# Side-chain substitutions in a minibinder against an Adhaeribacter prolyl isomerase

The target was a peptidyl-prolyl cis-trans isomerase from Adhaeribacter.

Target sequence: MNLKSIFTTVINNRLLTAIFFFLSLTAFYGCNNNDELEDEARRREEAYKKQLAIDTVTIKNYILTKNIPNAQRSPYKSGLFYAIQKPGTGDSAALGKTVVTHYILTNLQGDTLDTSRKPRSGQTTITPLTFQLGRANILSGFQEGVSLMRVGERSLFFLPSGLAYGDQAQEKIPANSVLIFDIELLEVK

Starting binder sequence: NDKKDKKVFKYFMKEQIKELLKEPLSKEDKKEVKAAKKEAKEIYKEVKKEAKSSGSSSSSESLLTIRMRVNNLLFFLKQPIRARRSQ

A model of the two together, with the target as the first chain:
């Protein structure tokens, strides 16, 4: 038996051990791709929470500057604010009920962006917004607002962007916009 | 992009469920939370399928739609019977 054969065997075993350790290390770093995706998801959710704090200050300043009386936070702690303009005496909205509303959507500059109180393009009649509460593809802040109302109520709702369109700009609505809904609850069926 | 969107959805769901569990839940409410989690997964699949079929929705638009629909779904679970305003 020669020394070169023994030496070669020892080096090969150490090389195989190093290769196995190195492959184990690369498998560990391979899992880092999932950690990067989770970190990005976390940062996105943190950005929504940060934007909610910004929007809350914006809403509070608007309420103060416009001297809107009796503004309150939603009891759901969503960041929604509301101010009852005309109290209601009828039934409360509930999950799964069909609600009939009129609304006016404005931005903080007072521009009307949409409304149910005017005929749609090409129409002569005024049609209220009717939907099933809790299931419709309607802004979550709008549905939360209606859930706080009684029939006959007309109220202002101040939506942080996360309860509206979030960071997705719309044609007339920039990303991260606070929105104002004037909602009248006409019926609960 | 699908892997990223799924991760964003899973993290969003994790945060929403953590918020629900901060309040004590009855046994029935816990069953409703479990059912709502299942429905939220179906909403994710439906919106992603619809976005592929239309070819018009971006990843960010799909996630916004999913977030809106899931928030509506979970809203009525967070403060069940006594959450309404007293007016």
């Amino acid at each position: 038996m020669n020394l070169k054969s023994i030496f070669t065997t020892v080096i090969n075993n150490r090389l195989l051990t190093a290769i196995f350790f190195f492959l184990s290390l690369t498998a560990f770093y391979g899992c880092n791709n999932n950690d990067e995706l989770e970190d990005e998801a976390r940062r996105r959710e943190e950005a929504y929470k940060k934007q909610l704090a910004i929007d809350t200050v914006t809403i509070k300043n608007y309420i103060l500057t416009k001297n809107i009386p009796n503004a309150q936070r939603s009891p759901y702690k969503s960041g929604l604010f509301y101010a009852i303009q005309k109290p209601g005496t009828g039934d409360s909205a509930a999950l799964g009920k069909t609600v009939v509303t009129h609304y006016i959507l404005t931005n903080l500059q007072g521009d009307t962006l949409d409304t149910s109180r005017k005929p749609r393009s090409g129409q002569t009649t005024i049609t209220p917004l009717t939907f099933q509460l809790g299931r419709a593809n309607i802004l979550s802040g709008f549905q939360e607002g209606v859930s706080l109302m009684r029939v006959g109520e007309r109220s202002l709702f101040f939506l942080p962007s996360g309860l509206a369109y979030g960071d997705q700009a719309q044609e007339k609505i920039p990303a991260n916009s606070v929105l104002i809904f004037d909602i009248e609850l006409l019926e609960v069926k | 992009n699908d892997k990223k969107d799924k991760k964003v959805f899973k993290y969003f769901m994790k945060e929403q469920i953590k918020e629900l569990l901060k309040e004590p839940l009855s046994k029935e409410d816990k069953k409703e939370v479990k059912a709502a989690k299942k429905e939220a997964k179906e909403i994710y699949k439906e919106v992603k399928k619809e976005a592929k079929s239309s070819g018009s929705s971006s990843s960010s638009e799909s996630l916004l739609t999913i977030r809106m629909r899931v928030n509506n779904l979970l809203f009525f679970l967070k403060q069940p019977i006594r959450a309404r305003r007293s007016q």

All structures and outcomes here were computed by structure prediction, and none was measured experimentally.

## Contacts across the binder's three long helices

The first variant combined K3H/E39R/F75V. Binder K3, in helix 1, had grazed target L37, and binder E39, in helix 2, had grazed target R135. F75, in helix 3, had packed against target Y76, E144 and S147. Predicted affinity decreased sharply, and no reliable binding arrangement emerged. Losing the aromatic ring was a plausible cause, as was placing an arginine near target R135, but the effects could not be separated.

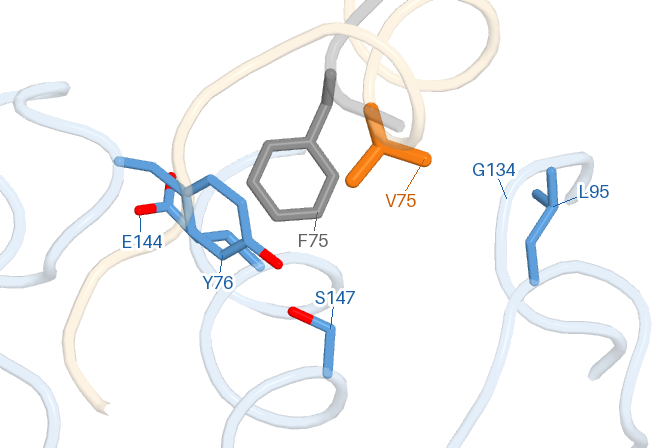
F75V overlaid on the earlier pose near target Y76, E144 and S147, with the old side chain gray, the new one orange and target residues blue. Dashes in these pictures mark polar contacts in a single prediction; the text goes by what most predictions agree on, which may be fewer bonds.

Q16N shortened a helix 1 side chain that had made no consistent contact with the target. The variant ranked lower than the starting design and could not be placed confidently. The contacts offered no explanation, although asparagine generally suits a helix less well than glutamine.

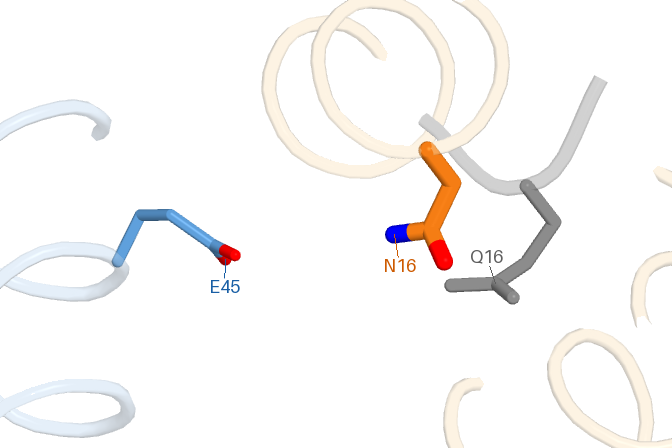
The binder's Q16N substitution, shown with target E45.

In E15R/S60T/F75I, the original binder residues had formed a salt bridge with target K49 (E15), brushed target Q168 (S60) and rested against target Y76, E144 and S147 (F75). The calculation strongly disfavored the combination and yielded no dependable pose. Charge reversal beside K49 and replacement of the flat ring by a branched side chain could each have contributed.

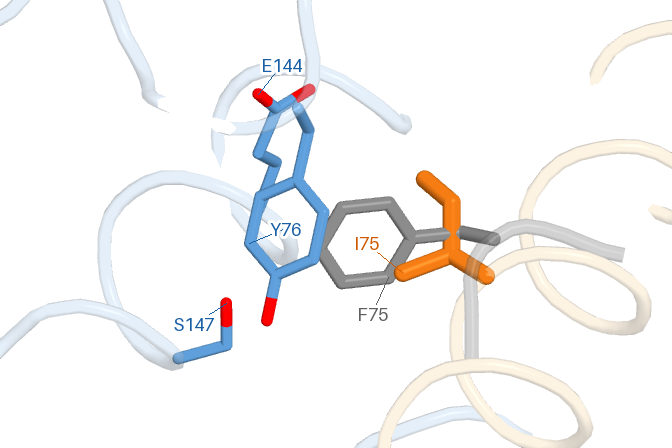
F75I overlaid on the earlier pose near target Y76, E144 and S147.

R67M changed a helix 3 arginine that had formed a salt bridge with target E45 and lain against target Y48. This substitution was predicted to weaken binding greatly, and the complex could no longer be modelled with confidence. Methionine offers a long, flexible chain but no charge, suggesting that the pairing with E45 mattered beyond packing alone.

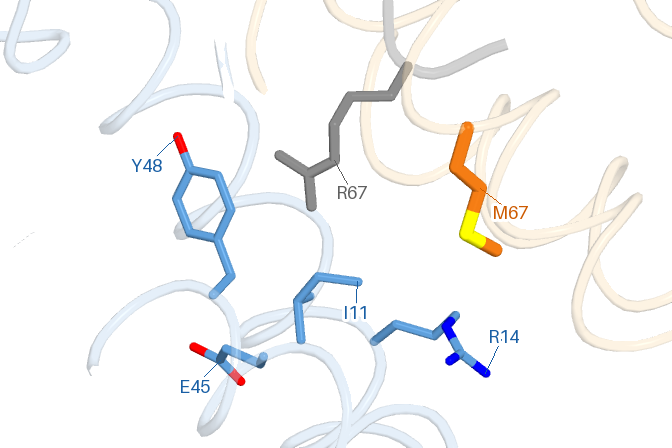
The binder's R67M substitution, shown with target E45 and Y48.

## Peripheral positions on helices 1 and 3

S60N replaced the helix 3 serine that had only skimmed target Q168. Predicted affinity increased, and the variant became the best design so far. The asparagine hydrogen-bonded to target R44 and packed against Q168. Its amide probably reached a polar partner that serine was too short to engage.

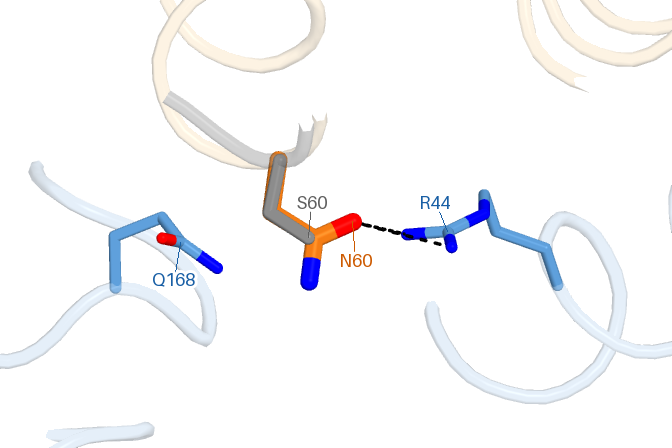
The binder's S60N substitution, shown with target R44 and Q168.

On that background, K7V altered a helix 1 lysine that had packed against target L37 and E38 and formed a salt bridge with the latter. The variant outperformed its parent in silico and was carried forward. Valine retained both packing contacts without the salt bridge, and binder K3 settled against L37. Elsewhere, binder N60 lost its packing on target Q168, and binder F76 lost target L133 and S147. A compact nonpolar group may have suited the surface around L37 better than a flexible, charged one.

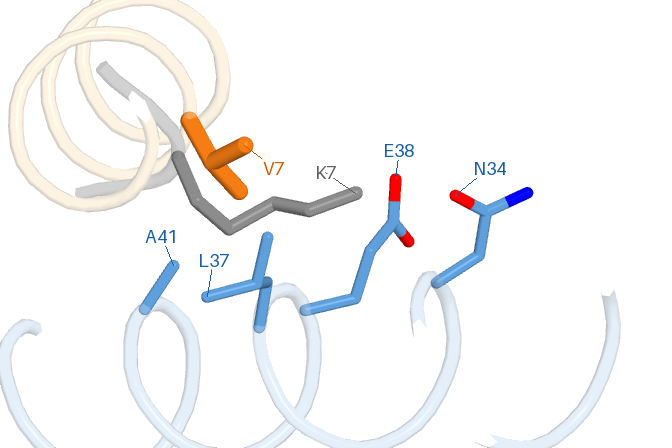
The binder's K7V substitution, shown with target L37 and E38.

T65L enlarged a helix 3 residue that had been in marginal contact with target N137. The ranking was essentially unchanged, and the substitution was not retained. Leucine found no lasting partner, although binder R69 gained packing on target N137 and binder F76 on target L133. Position 65 apparently contributed little directly.

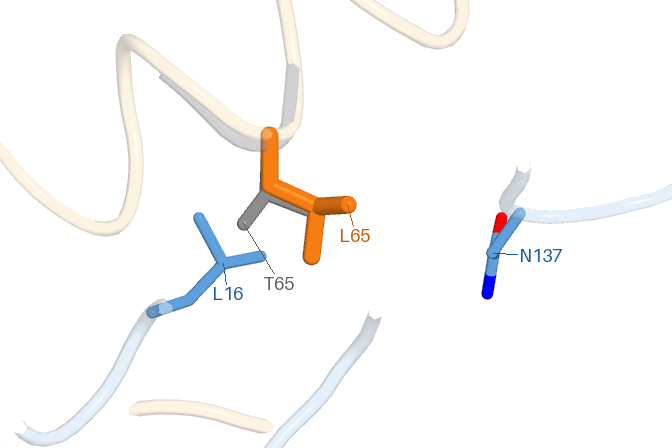
The binder's T65L substitution, shown with target N137.

## The middle and C-terminal end of helix 3

F75Y added a hydroxyl to the binder ring that, in the best design so far, lay against target Y76 and S147. The variant ranked far lower. The binder adopted a different pose, with the tyrosine on target P75 and Y76 and no longer on S147. The original site seemed to accommodate the extra polar group poorly.

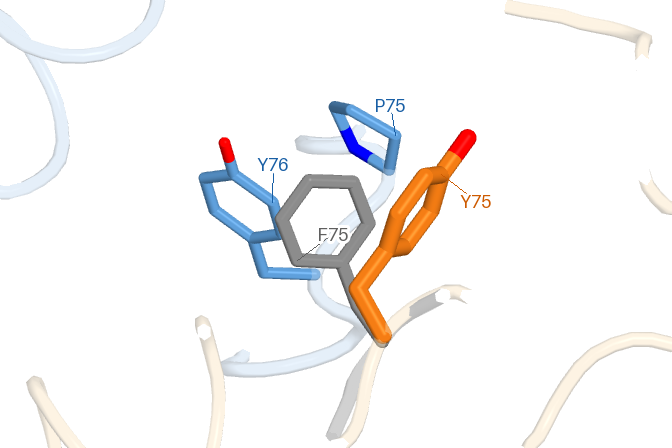
The binder's F75Y substitution, shown with target P75 and Y76.

V8I/M68Q/Q79Y spanned three regions of the binder. V8, in helix 1, had packed on target A41; M68, in helix 3, on target N137 and L139; and Q79, in the following loop, on target Y76. The calculation favored this variant, and all three substitutions were kept. Isoleucine contacted target R44 as well as A41, while tyrosine maintained the packing on Y76. Glutamine hydrogen-bonded to the backbone of target S140, G162 and A164 and to the S140 side chain. Fuller packing and an amide able to satisfy backbone groups were both plausible benefits, but no single substitution could be credited.

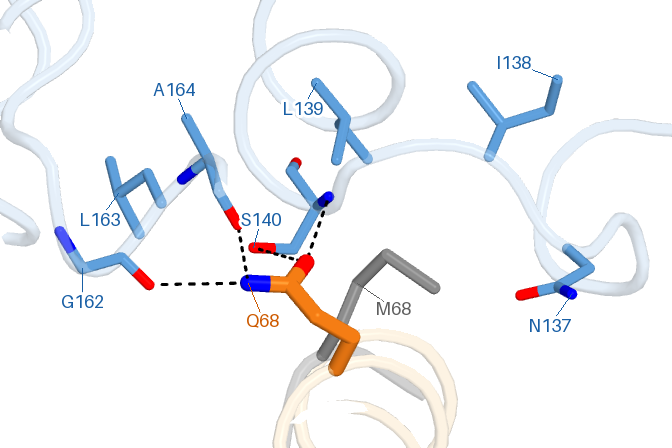
The binder's M68Q substitution, shown with target N137, L139, S140, G162 and A164.

K78V replaced a helix 3 lysine that had no persistent target partner. Predicted affinity decreased, so the lysine stayed. Valine also made no lasting contact, but the pose shifted. Binder Y11 and F12 gained packing on target E38 and A41, respectively, and binder E19 paired with target K49, while binder K3 and V7 lost their respective contacts with target L37 and E38. The effect was presumably indirect, perhaps reflecting the poorer fit of a β-branched residue in this part of the helix.

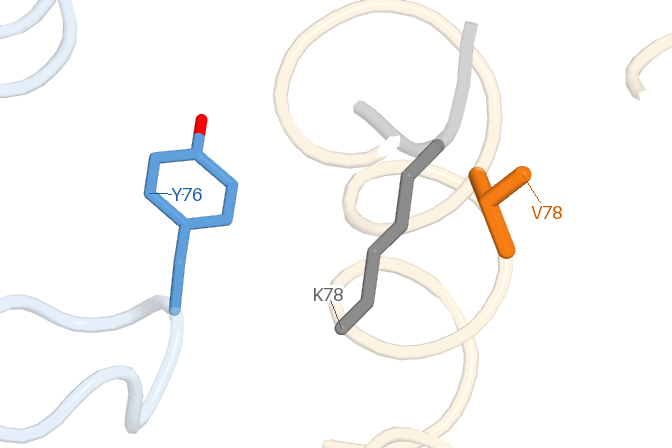
The binder's K78V substitution, shown with target Y76.

## Helix 3 along its length, from target Q170 to Y76

E61Q removed the charge from a binder glutamate that had lightly contacted target Q168. It was predicted to strengthen binding and became the best design so far. The glutamine hydrogen-bonded to target Q170, and the backbone of binder N72 gained a hydrogen bond to target Q143. An amide, able both to donate and to accept hydrogen bonds, probably matched this neutral polar patch better than a carboxylate.

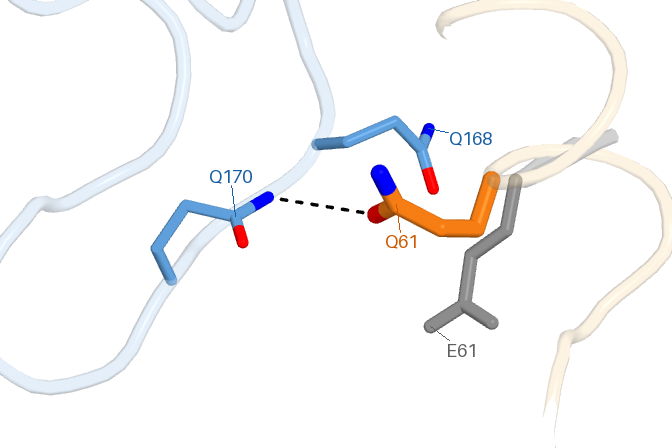
The binder's E61Q substitution, shown with target Q168 and Q170.

T65I/N71Q/F75Y changed three helix 3 residues. T65 and N71 had made only glancing contact with target N137 and S140, respectively, whereas F75 had packed on target Y76, E144 and S147. The variant underperformed in silico. Glutamine gained a hydrogen bond to target Y48, but isoleucine had no stable partner and tyrosine merely brushed Y76. Despite some new packing by binder L64 and Q68, the hydrogen bonds from binder Q61 to target Q170 and from binder N72 to the target A136 backbone disappeared. Lost packing at position 75 was a likely contributor, though it was not isolated here.

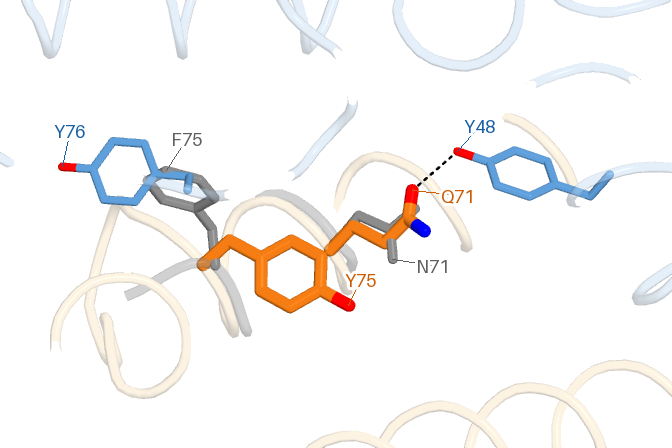
The binder's N71Q and F75Y substitutions, shown with target Y48 and Y76.

F75Y was then made alone in the best design so far, again changing the ring that contacted target Y76, E144 and S147. Predicted affinity decreased steeply. The pose shifted and tyrosine packed only on E144. Binder Q61, R69 and N72 lost their respective contacts with target Q170, N137 and A136, suggesting that the hydroxyl disturbed the seating of the whole helix.

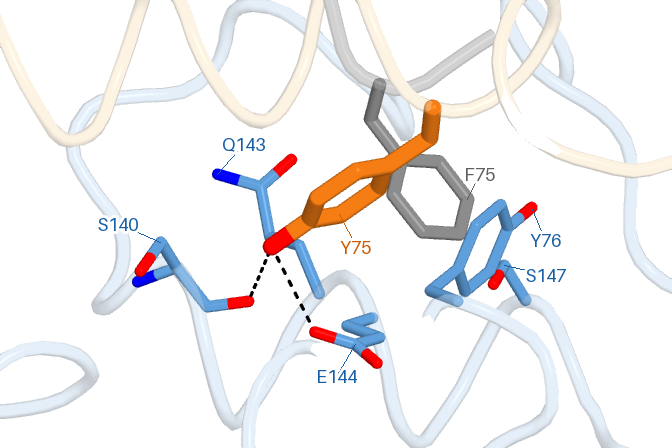
The binder's F75Y substitution, shown with target Y76, S140, Q143, E144 and S147.

F75S substituted a small polar side chain for the same ring, which had spanned target Y76, E144 and S147. This variant ranked much lower. Serine retained only Y76. Binder Y79 gained packing on target P75, but binder Q61, R69 and N72 lost their respective contacts with target Q170, N137 and Q143. Serine was probably too small to fill the site; together with the tyrosine results, this pointed to a need for both the size and the nonpolar character of phenylalanine.

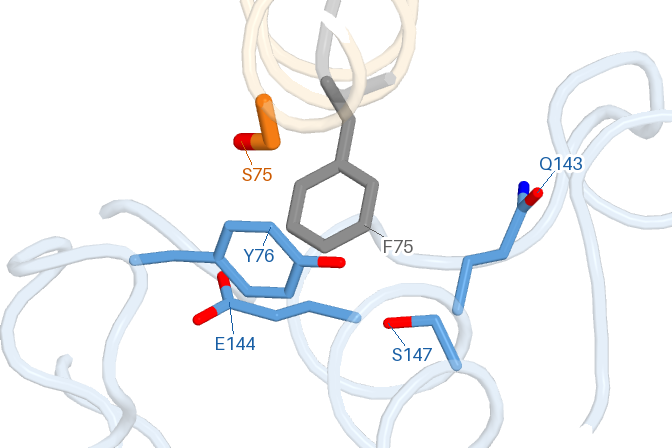
The binder's F75S substitution, shown with target Y76, Q143, E144 and S147.

In K14R/N71Q/F75Y, binder K14 of helix 1 had lacked a regular partner, N71 had grazed target S140, and F75 had packed on target Y76, E144 and S147. The combination was heavily disfavored by the calculation. Arginine formed a salt bridge with target E38 and glutamine hydrogen-bonded to target Y48, while tyrosine lay against target Y76 and S78. Binder V7, Q61 and R69 lost their respective contacts with target E38, Q170 and N137. Given the effect of F75Y alone, the new polar contacts probably could not offset the displaced ring.

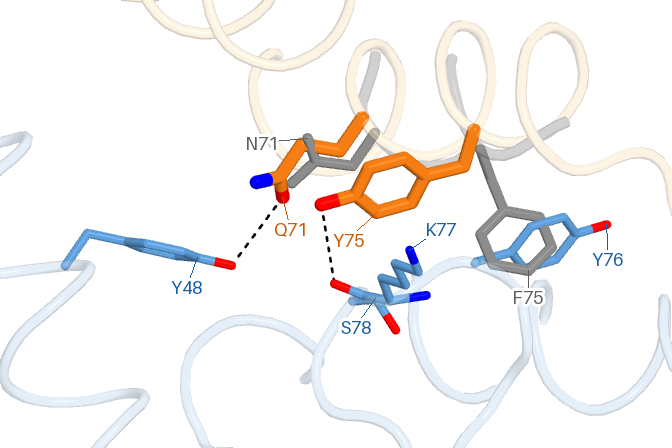
The binder's N71Q and F75Y substitutions, shown with target Y48, Y76 and S78.

## The interface as a whole

The best design overall carried K7V/V8I/S60N/E61Q/M68Q/Q79Y. It ranked far higher than the starting design, and its interface was predicted with confidence.

Final binder sequence: NDKKDKVIFKYFMKEQIKELLKEPLSKEDKKEVKAAKKEAKEIYKEVKKEAKSSGSSSSNQSLLTIRQRVNNLLFFLKYPIRARRSQ

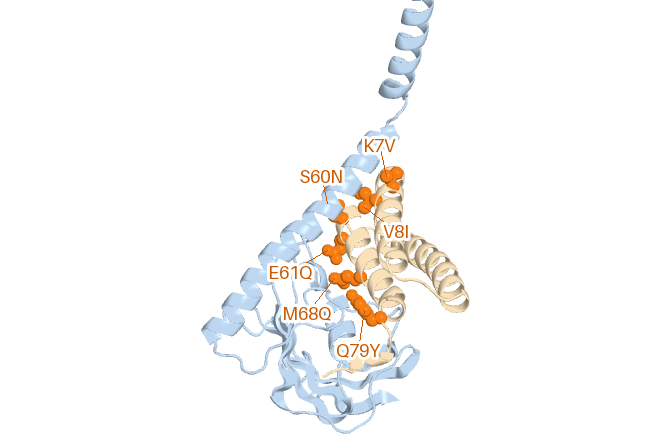
The final complex, with the target pale blue, the binder pale orange and side chains that differ from the start as orange spheres.

The predictions favored a binder anchored by helix 3, with phenylalanine at position 75 against target Y76, E144 and S147, and arginine at 67 pairing with target E45 beside Y48. Neutral amides were preferred at binder positions 60 and 61, facing target R44 and Q170. Glutamine at 68, bonded to the target A164 backbone, and tyrosine at 79, against target Y76, were supported only jointly with isoleucine at 8. Binder N72, bonded to the target A136 and I138 backbone, and binder F76, packed near target L95 and L133, also carried the modelled interface but were never varied.

On helix 1, the calculations favored nonpolar side chains at positions 7 and 8 against target L37 and A41, alongside the retained salt bridge from binder E15 to target K49. They argued against removing the charge at 67 and against tyrosine or serine at 75, where valine and isoleucine also fared poorly in combinations. Even positions without lasting target contacts called for caution, since binder Q16N and K78V both lowered predicted affinity.